Target, a DUF6129 domain-containing protein from Methylococcaceae: MALTTEAIEQIRGQLETEATAAQHLAALRQAFPGLSMTRCDASDIDTETPVLETARFNLYLLDAADHCAHVTADPSRATGLILAEKAKGAVK

Starting antibody Fv, with VH and VL each numbered sequentially: VH: QVQLVQSGAEVKKPGSSVKVSCKASGGTFTTIATHWVRQAPGQGLEWIGRIYPKDGTTNYNQKFKGRATITADKSTSTAYMELSSLRSEDTAVYYCARRGRGHVFLLAYWGQGTLVTVSS VL: QIQLTQSPSSLSASVGDRVTITCSASSSVQWMYWYQQKPGKAPKAWIYYTSNLQSGVPSRFSGSGSGTDYTLTISSLQPEDFATYYCQQADGYIYTFGGGTKVEIK

The predicted pose of the binder on its target:
Amino acid sequence: MALTTEAIEQIRGQLETEATAAQHLAALRQAFPGLSMTRCDASDIDTETPVLETARFNLYLLDAADHCAHVTADPSRATGLILAEKAKGAVK
Amino acid sequence: QVQLVQSGAEVKKPGSSVKVSCKASGGTFTTIATHWVRQAPGQGLEWIGRIYPKDGTTNYNQKFKGRATITADKSTSTAYMELSSLRSEDTAVYYCARRGRGHVFLLAYWGQGTLVTVSS
Amino acid sequence: QIQLTQSPSSLSASVGDRVTITCSASSSVQWMYWYQQKPGKAPKAWIYYTSNLQSGVPSRFSGSGSGTDYTLTISSLQPEDFATYYCQQADGYIYTFGGGTKVEIK
């Protein structure tokens, strides 16, 4: 379902802990069972705007409620999450 | 508008290699992956792999690991797929494809296809 | 790698018929994508995120499903719908296609 700004900050805190992309996704699925979600490489989504960024991951929100599904910056419209793993060696 | 133009048809002998090119125009090359998909005559679509030109990251269908090599040249906006140790089963039309902006995992743009024939 | 099994492999139906094509995944996936391909042409993106129609796709097409079982439905088959339809998934890093379903108009 929709996300609050508090939920986004909770997710940020989770993503900053030491874990693999798969472990993070499993934790997010458990915490937010009403949202569709998957993970990807940056190459699948790098042209879109993330709702949050961490050292290893970017998080994107999907609004698929209407027939024109799109990446959204509005947590209240989110129907899904996409967790993108950043390329190794990206520094600064 | 995005356009993908591929190199021409090739006839190859078993055991040799082929390198197919895919030149992109009308859109961003560096930050959108180029995918390779093949289709043998009368058969379905088979994903070979992709390259992310920004950092050179590749992912391959396990079936093609060790035989397929996907590369990109950012200066010419061209991706390449090389398939080695060719067999008759590799006869197929080879497509390059890319996603569109705003669509994740959807291959919205396709090249015209390159027929590779491996003759005995 | 996740395998996708489409059913049926081919079908023949009359104009106006309701047509349903299925795609079963070997393990759960989040979304299914569909492509239409006509003979001699490259595939066209058709349905994304399981149920969203690509621009220009007629409203008689629909997609649904979750987990391992997904469908593409044509509510009233038209002559221009003669084509082969492929499902596709992306497991974050690896893409796979179904074997295709050929739709013939009779």
């Amino acid at each position: 379902m929709a996300l609050t700004t508090e939920a986004i900050e909770q997710i940020r805190g989770q993503l900053e802990t030491e874990a693999t992309a798969a472990q993070h996704l499993a934790a997010l699925r458990q915490a937010f069972p009403g949202l569709s979600m998957t993970r990807c490489d940056a190459s699948d989504i790098d042209t879109e705007t993330p709702v949050l960024e961490t050292a290893r991951f970017n998080l994107y929100l999907l609004d698929a409620a209407d027939h024109c599904a799109h990446v959204t910056a509005d947590p209240s419209r989110a129907t899904g999450l996409i967790l993108a793993e950043k390329a190794k060696g990206a520094v600064k | 508008q995005v356009q993908l133009v591929q190199s021409g048809a090739e006839v190859k002998k078993p055991g040799s290699s082929v390198k197919v090119s895919c030149k992109a125009s009308g859109g961003t090359f560096t930050t959108i992956a180029t995918h390779w998909v093949r289709q043998a005559p009368g058969q379905g679509l088979e994903w070979i792999g992709r390259i992310y030109p920004k950092d050179g990251t590749t992912n391959y269908n396990q079936k093609f690991k060790g035989r397929a090599t996907i590369t990109a040249d950012k200066s010419t906006s061209t991706a390449y797929m090389e398939l080695s140790s060719l067999r008759s089963e590799d006869t197929a039309v080879y497509y390059c494809a890319r996603r569109g902006r705003g669509h994740v995992f959807l291959l919205a743009y396709w090249g015209q296809g390159t027929l590779v024939t491996v003759s005995s | 790698q996740i395998q996708l099994t489409q059913s049926p492999s081919s079908l023949s139906a009359s104009v106006g018929d309701r047509v349903t094509i299925t795609c079963s995944a070997s393990s759960s996936v989040q979304w299914m994508y569909w492509y239409q391909q006509k003979p001699g042409k490259a595939p066209k993106a058709w349905i994304y995120y399981t149920s969203n129609l690509q621009s220009g796709v007629p409203s008689r097409f629909s997609g649904s499903g979750s987990g391992t079982d997904y469908t593409l439905t044509i509510s009233s088959l038209q002559p221009e719908d003669f084509a082969t339809y492929y499902c596709q998934q992306a497991d974050g890093y690896i893409y796979t296609f179904g074997g295709g379903t050929k739709v013939e108009i009779k």

All structures and binding effects described here were predicted by computation, and none was measured.

## Mutant 1: VH F105H

VH F105, in CDR-H3, lay against target T38, C40 and D44. With histidine there, the modelled interface improved, and the mutant replaced the starting design as the reference. H105 touched only D44, and VH R99 lost its salt bridge to target E48, but VL Q30 and Y48 gained hydrogen bonds to target R29 and the A69 backbone, respectively. A polar ring may suit this partly polar patch better than phenylalanine.

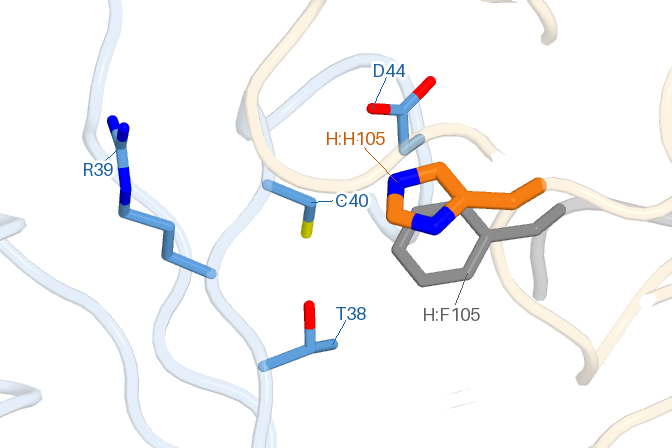
VH F105H, with the old side chain in gray, the new one in orange and target T38, R39, C40 and D44 in blue. Only one of the repeated predictions is pictured each time, with dashes for its possible hydrogen bonds; the description keeps to bonds found in a majority of the models.

## Mutant 2: VL Y49V

In CDR-L2, VL Y49 rested on target L62 and A69. The valine mutant scored below the reference. V49 only grazed L62, and VL Q30 and N52 lost hydrogen bonds to the target backbone at M37 and D66. Valine was probably too short to cover this hydrophobic spot.

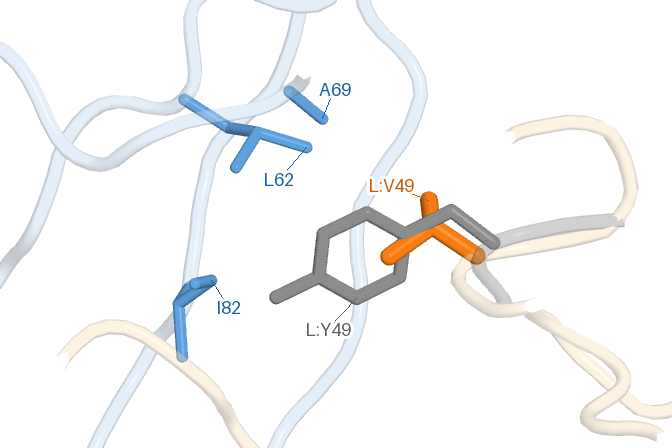
VL Y49V with target L62, A69 and I82.

## Mutant 3: VH H105Q

Glutamine replaced VH H105, which touched target D44. The mutation was predicted to be harmful. Q105 still met D44, but the VL Q30 and Y48 hydrogen bonds that had arrived with histidine disappeared, suggesting an indirect cost.

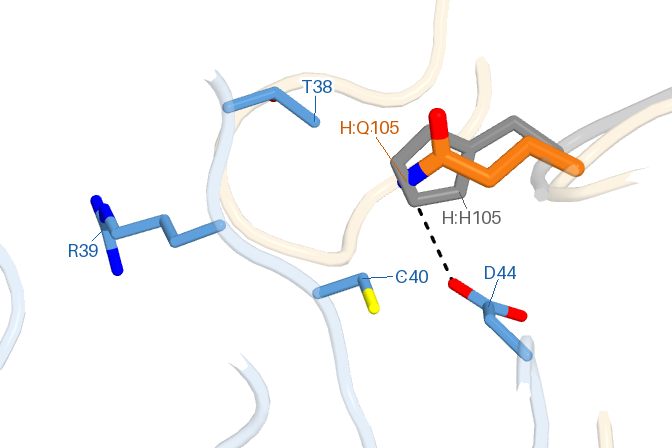
VH H105Q beside target T38, R39, C40 and D44.

## Mutant 4: VH V104L and VL Y93D

VH V104 (CDR-H3) sat against target I45 and I82, while VL Y93 (CDR-L3) contacted target C40 and D41 and hydrogen-bonded to E85. The double mutant scored far below the reference and could not be placed reliably on the target. Leucine may have crowded its site, or aspartate may have been repelled by D41 and E85; the effects were not separated.

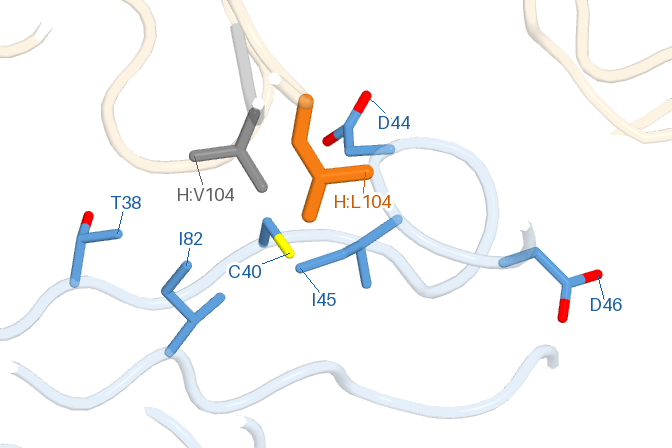
VH V104L, overlaid on the reference pose, with target T38, C40, D44, I45, D46 and I82.

## Mutant 5: VL W31I

VL W31, in CDR-L1, spanned target S36, T38 and L62. The modelled interface deteriorated with isoleucine, which reached only T38. Neighbouring VL Q30 lost its hold on target S36 and M37, and new contacts elsewhere did not compensate. The broad indole ring probably covered a surface that a smaller side chain could not.

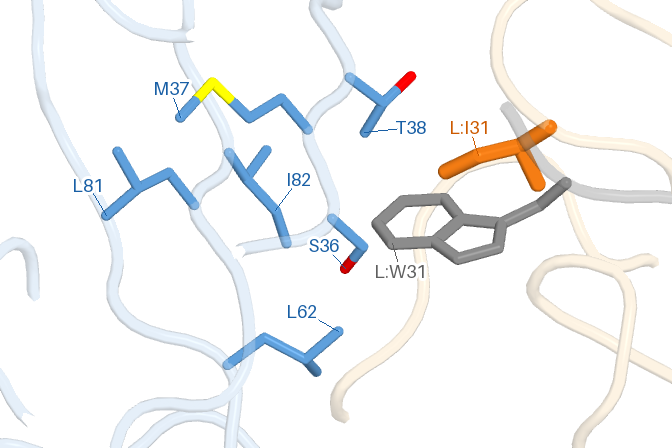
VL W31I with target S36, M37, T38, L62, L81 and I82.

## Mutant 6: VL Y49F

This mutation removed the hydroxyl from VL Y49, the residue lying on target L62 and A69. The mutant was expected to be a weaker binder than the reference. F49 kept the same partners, so the contacts did not explain the loss.

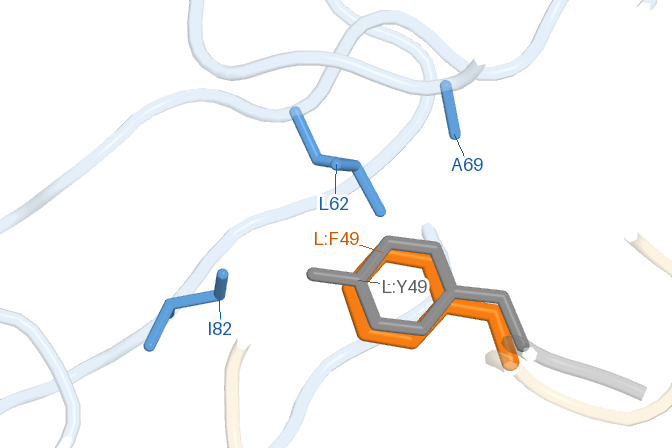
VL Y49F next to target L62, A69 and I82.

## Mutant 7: VH R99A and VH H105E

In CDR-H3, VH R99 lay along target D44 and I45 and hydrogen-bonded to T47 and the D44 backbone; VH H105 also touched D44. Together the mutations were predicted to be very harmful, and no dependable binding geometry emerged. Removing a positive charge and adding a negative one beside D44 plausibly caused repulsion, although neither mutation was tested alone.

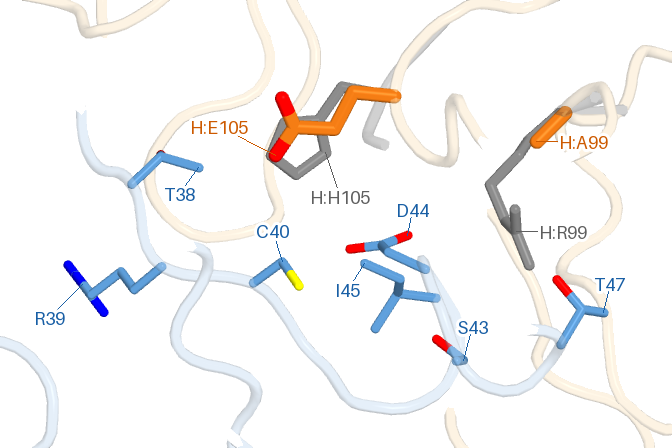
VH R99A and H105E, overlaid on the reference pose, with target T38, R39, C40, S43, D44, I45 and T47.

## Mutant 8: VL N52H

VL N52, in CDR-L2, hydrogen-bonded to the backbone of target loop residues D66 and H67. The histidine mutant scored above the reference and took its place. H52 bonded to the backbone of target A64 and D66 and leaned on A64 and A69, while VL Y48 eased away from A69. The ring seemed to add packing while still satisfying the loop's backbone.

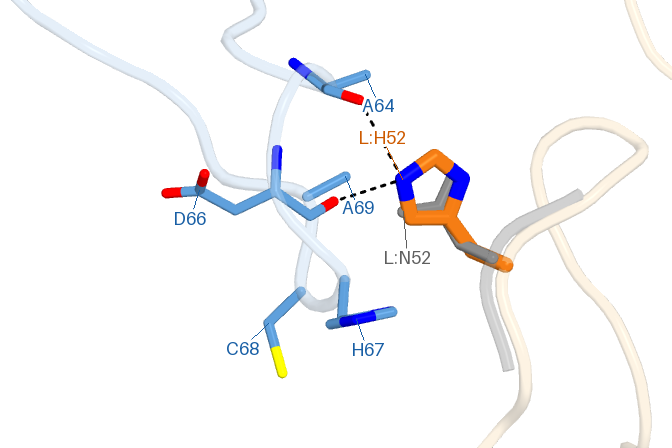
VL N52H with target A64, D66, H67, C68 and A69.

## Mutant 9: VL V29N and VL Y93S

VL V29, in CDR-L1, had no lasting target contact, whereas VL Y93 touched target C40 and hydrogen-bonded to E85. The pair was predicted to be helpful and was carried forward. N29 formed hydrogen bonds with target R29 and the backbone of P33 and M37, and S93 bonded to target D41. VL S28 and Q30 also gained hydrogen bonds, while VH I32, Y52 and K54 lost contacts at target D46 and T47.

Because N29 bonded largely through its own backbone, CDR-L1 may have settled closer to the target. Neither mutation could be credited separately.

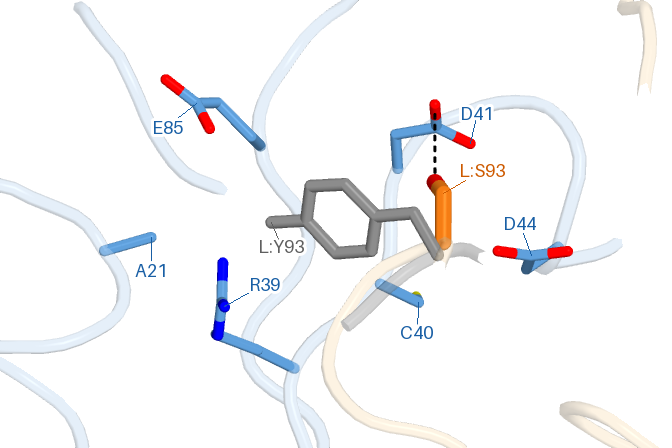
VL Y93S with target A21, R39, C40, D41, D44 and E85.

## Mutant 10: VH Y52P and VL S93Q

VH Y52, in CDR-H2, touched target S43, and VL S93 hydrogen-bonded to target D41. Expected to be a stronger binder, this mutant became the reference. P52 made no persistent contact, Q93 rested against D41, and VH R50 lost its bond to S43. Meanwhile VH V104 met target I45, and VH H105 gained hydrogen bonds to target T38 and the R39 backbone. The benefit may have come from a better seated CDR-H3, through either mutation or both.

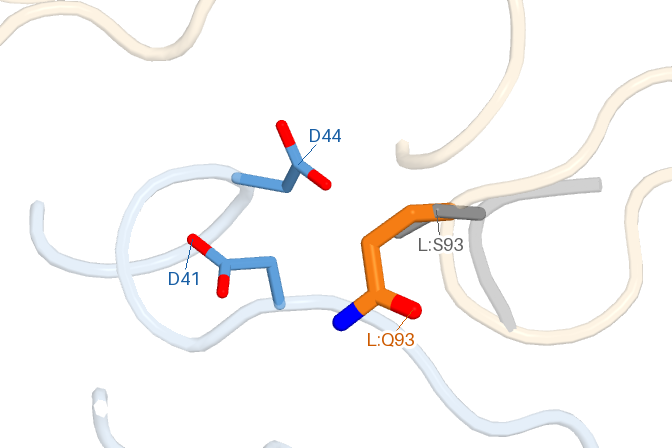
VL S93Q near target D41 and D44.

## Mutant 11: VH H105Q

VH H105 now contacted target T38 and C40 and hydrogen-bonded to T38 and the R39 backbone. In this background glutamine was predicted to be harmless but offered no gain, so histidine stayed. Q105 lost the C40 contact and reproduced the hydrogen bonds, as an amide often can for an imidazole. Unlike in mutant 3, nothing was lost elsewhere, which may explain the difference.

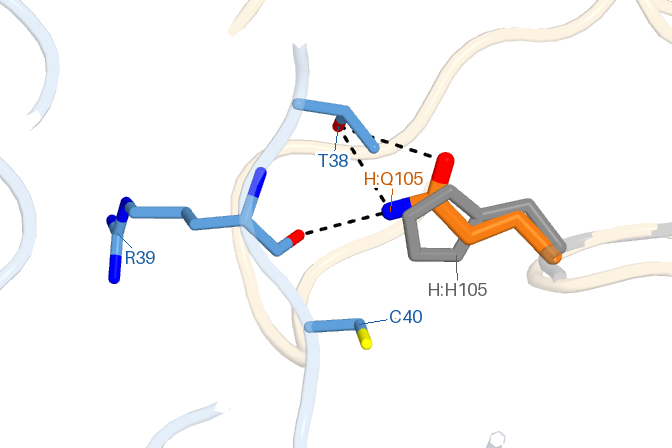
VH H105Q with target T38, R39 and C40.

## Mutant 12: VH R99K and VL Y48K

VH R99 lay against target D44 and bonded to its backbone, while the framework residue VL Y48 only brushed target A69. The mutant scored about level with the reference and was not kept. K99 preserved the D44 interactions, K48 had no stable target partner, and new contacts appeared elsewhere with target C40 and D41. Lysine probably stood in for arginine as another long, positive side chain, and Y48 had little contact to lose.

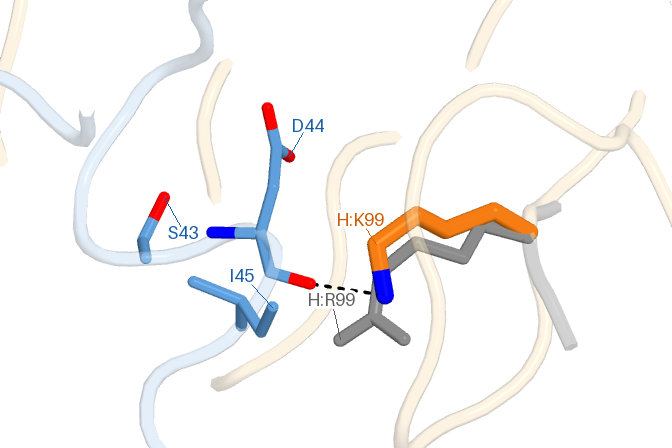
VH R99K beside target S43, D44 and I45.

## Mutant 13: VL Y49G

Glycine replaced VL Y49, which still covered target L62 and A69. The modelled interface deteriorated sharply. G49 made no sustained contact, and the Fv shifted on the target. Despite some new contacts, VH V104 left target I45 and I82, and VH H105 lost its bond to target T38. The tyrosine therefore appeared to help position the whole binder.

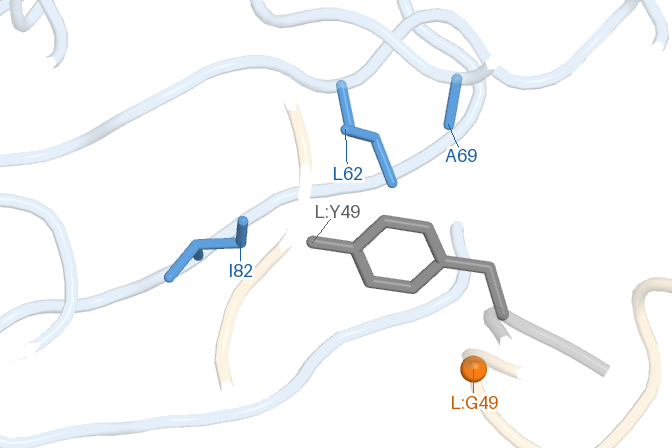
VL Y49G with target L62, A69 and I82.

## Mutant 14: VH G102Y and VL G92I

VH G102 (CDR-H3) scarcely reached target E48, and VL G92 (CDR-L3) shared a backbone-to-backbone hydrogen bond with target R39. The combination was expected to be a weaker binder. Y102 engaged E48 no better, and I92 exchanged the hydrogen bond for simple contact with R39, although VH R101 gained a bond to target T47. Losing the backbone pairing was a plausible cause, but a cost from the tyrosine could not be excluded.

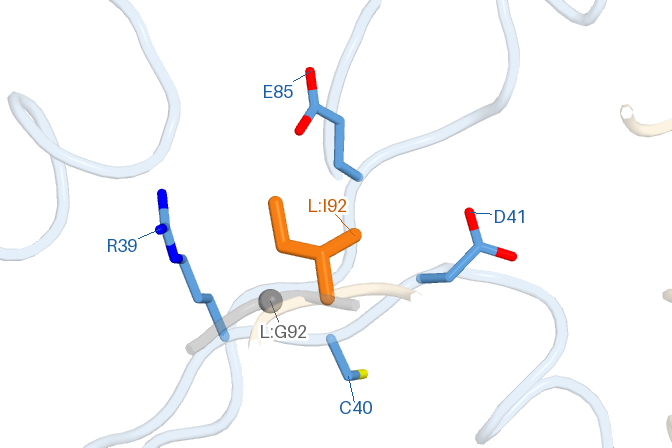
VL G92I with target R39, C40, D41 and E85.

## Mutant 15: VL W31F and VL Y49F

VL W31 by now stretched across target S36, M37, T38, L62, G80 and I82, and VL Y49 met target L62 and A69. With phenylalanine at both positions, the mutant scored below the reference. F49 kept its contacts, but F31 fell short of G80 and I82, and VH V104 also lost I82. The smaller ring at VL 31 may have contributed, though Y49F alone had already been predicted to be harmful in an earlier background.

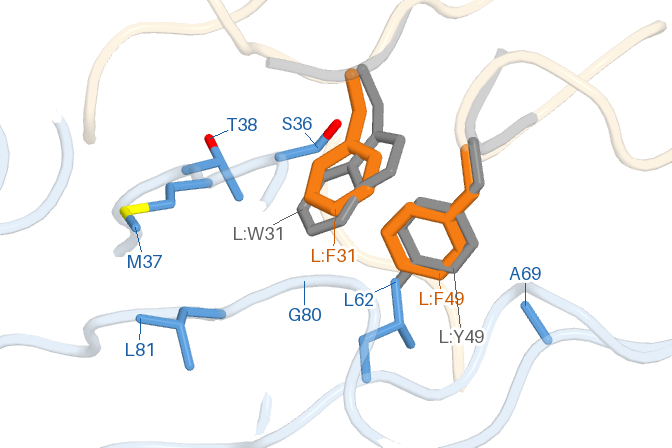
VL W31F and Y49F with target S36, M37, T38, L62, A69, G80 and L81.

## Final design and target preferences

The best design was mutant 10, which scored far above the start and had a confidently predicted interface. It carried VH Y52P and F105H together with VL V29N, N52H and Y93Q.

Final sequence: VH: QVQLVQSGAEVKKPGSSVKVSCKASGGTFTTIATHWVRQAPGQGLEWIGRIPPKDGTTNYNQKFKGRATITADKSTSTAYMELSSLRSEDTAVYYCARRGRGHVHLLAYWGQGTLVTVSS VL: QIQLTQSPSSLSASVGDRVTITCSASSSNQWMYWYQQKPGKAPKAWIYYTSHLQSGVPSRFSGSGSGTDYTLTISSLQPEDFATYYCQQADGQIYTFGGGTKVEIK

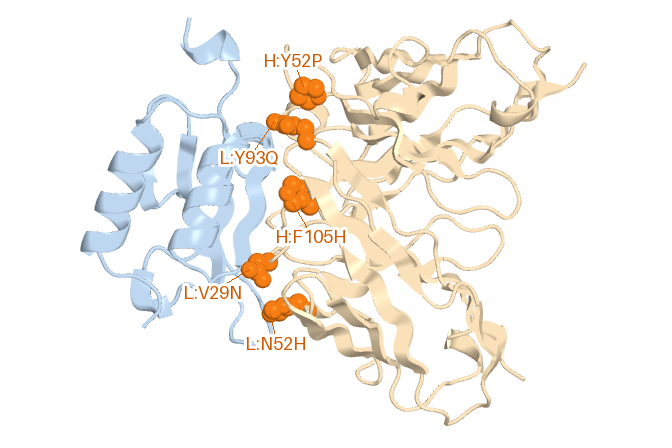
The final complex, with the target in pale blue, the binder in pale orange and side chains that differ from the start as orange spheres.

The predictions favored large aromatics over the target surface around T38, L62, A69 and I82: tryptophan at VL 31 and tyrosine at VL 49. VH V104 extended this hydrophobic contact to target I45, though it was never varied alone.

Around that core, they favored hydrogen bonds to exposed target backbone. Histidine at VL 52 suited the target loop from A64 to A69, and histidine at VH 105 suited target T38 and R39, with glutamine matching it only in the final background. VL N29 and G92 paired their backbones with target M37 and R39. Near the target's acidic D41 and D44, the preferred designs had positive residues (VH R50, and arginine or lysine at VH 99) and a neutral polar one at VL 93.

The predictions disfavored smaller side chains at VL 31 and 49, especially glycine at 49. On the less certain evidence of paired mutations, they also argued against acids at VH 105 or VL 93, alanine at VH 99, and added bulk at VH 102, VH 104 or VL 92.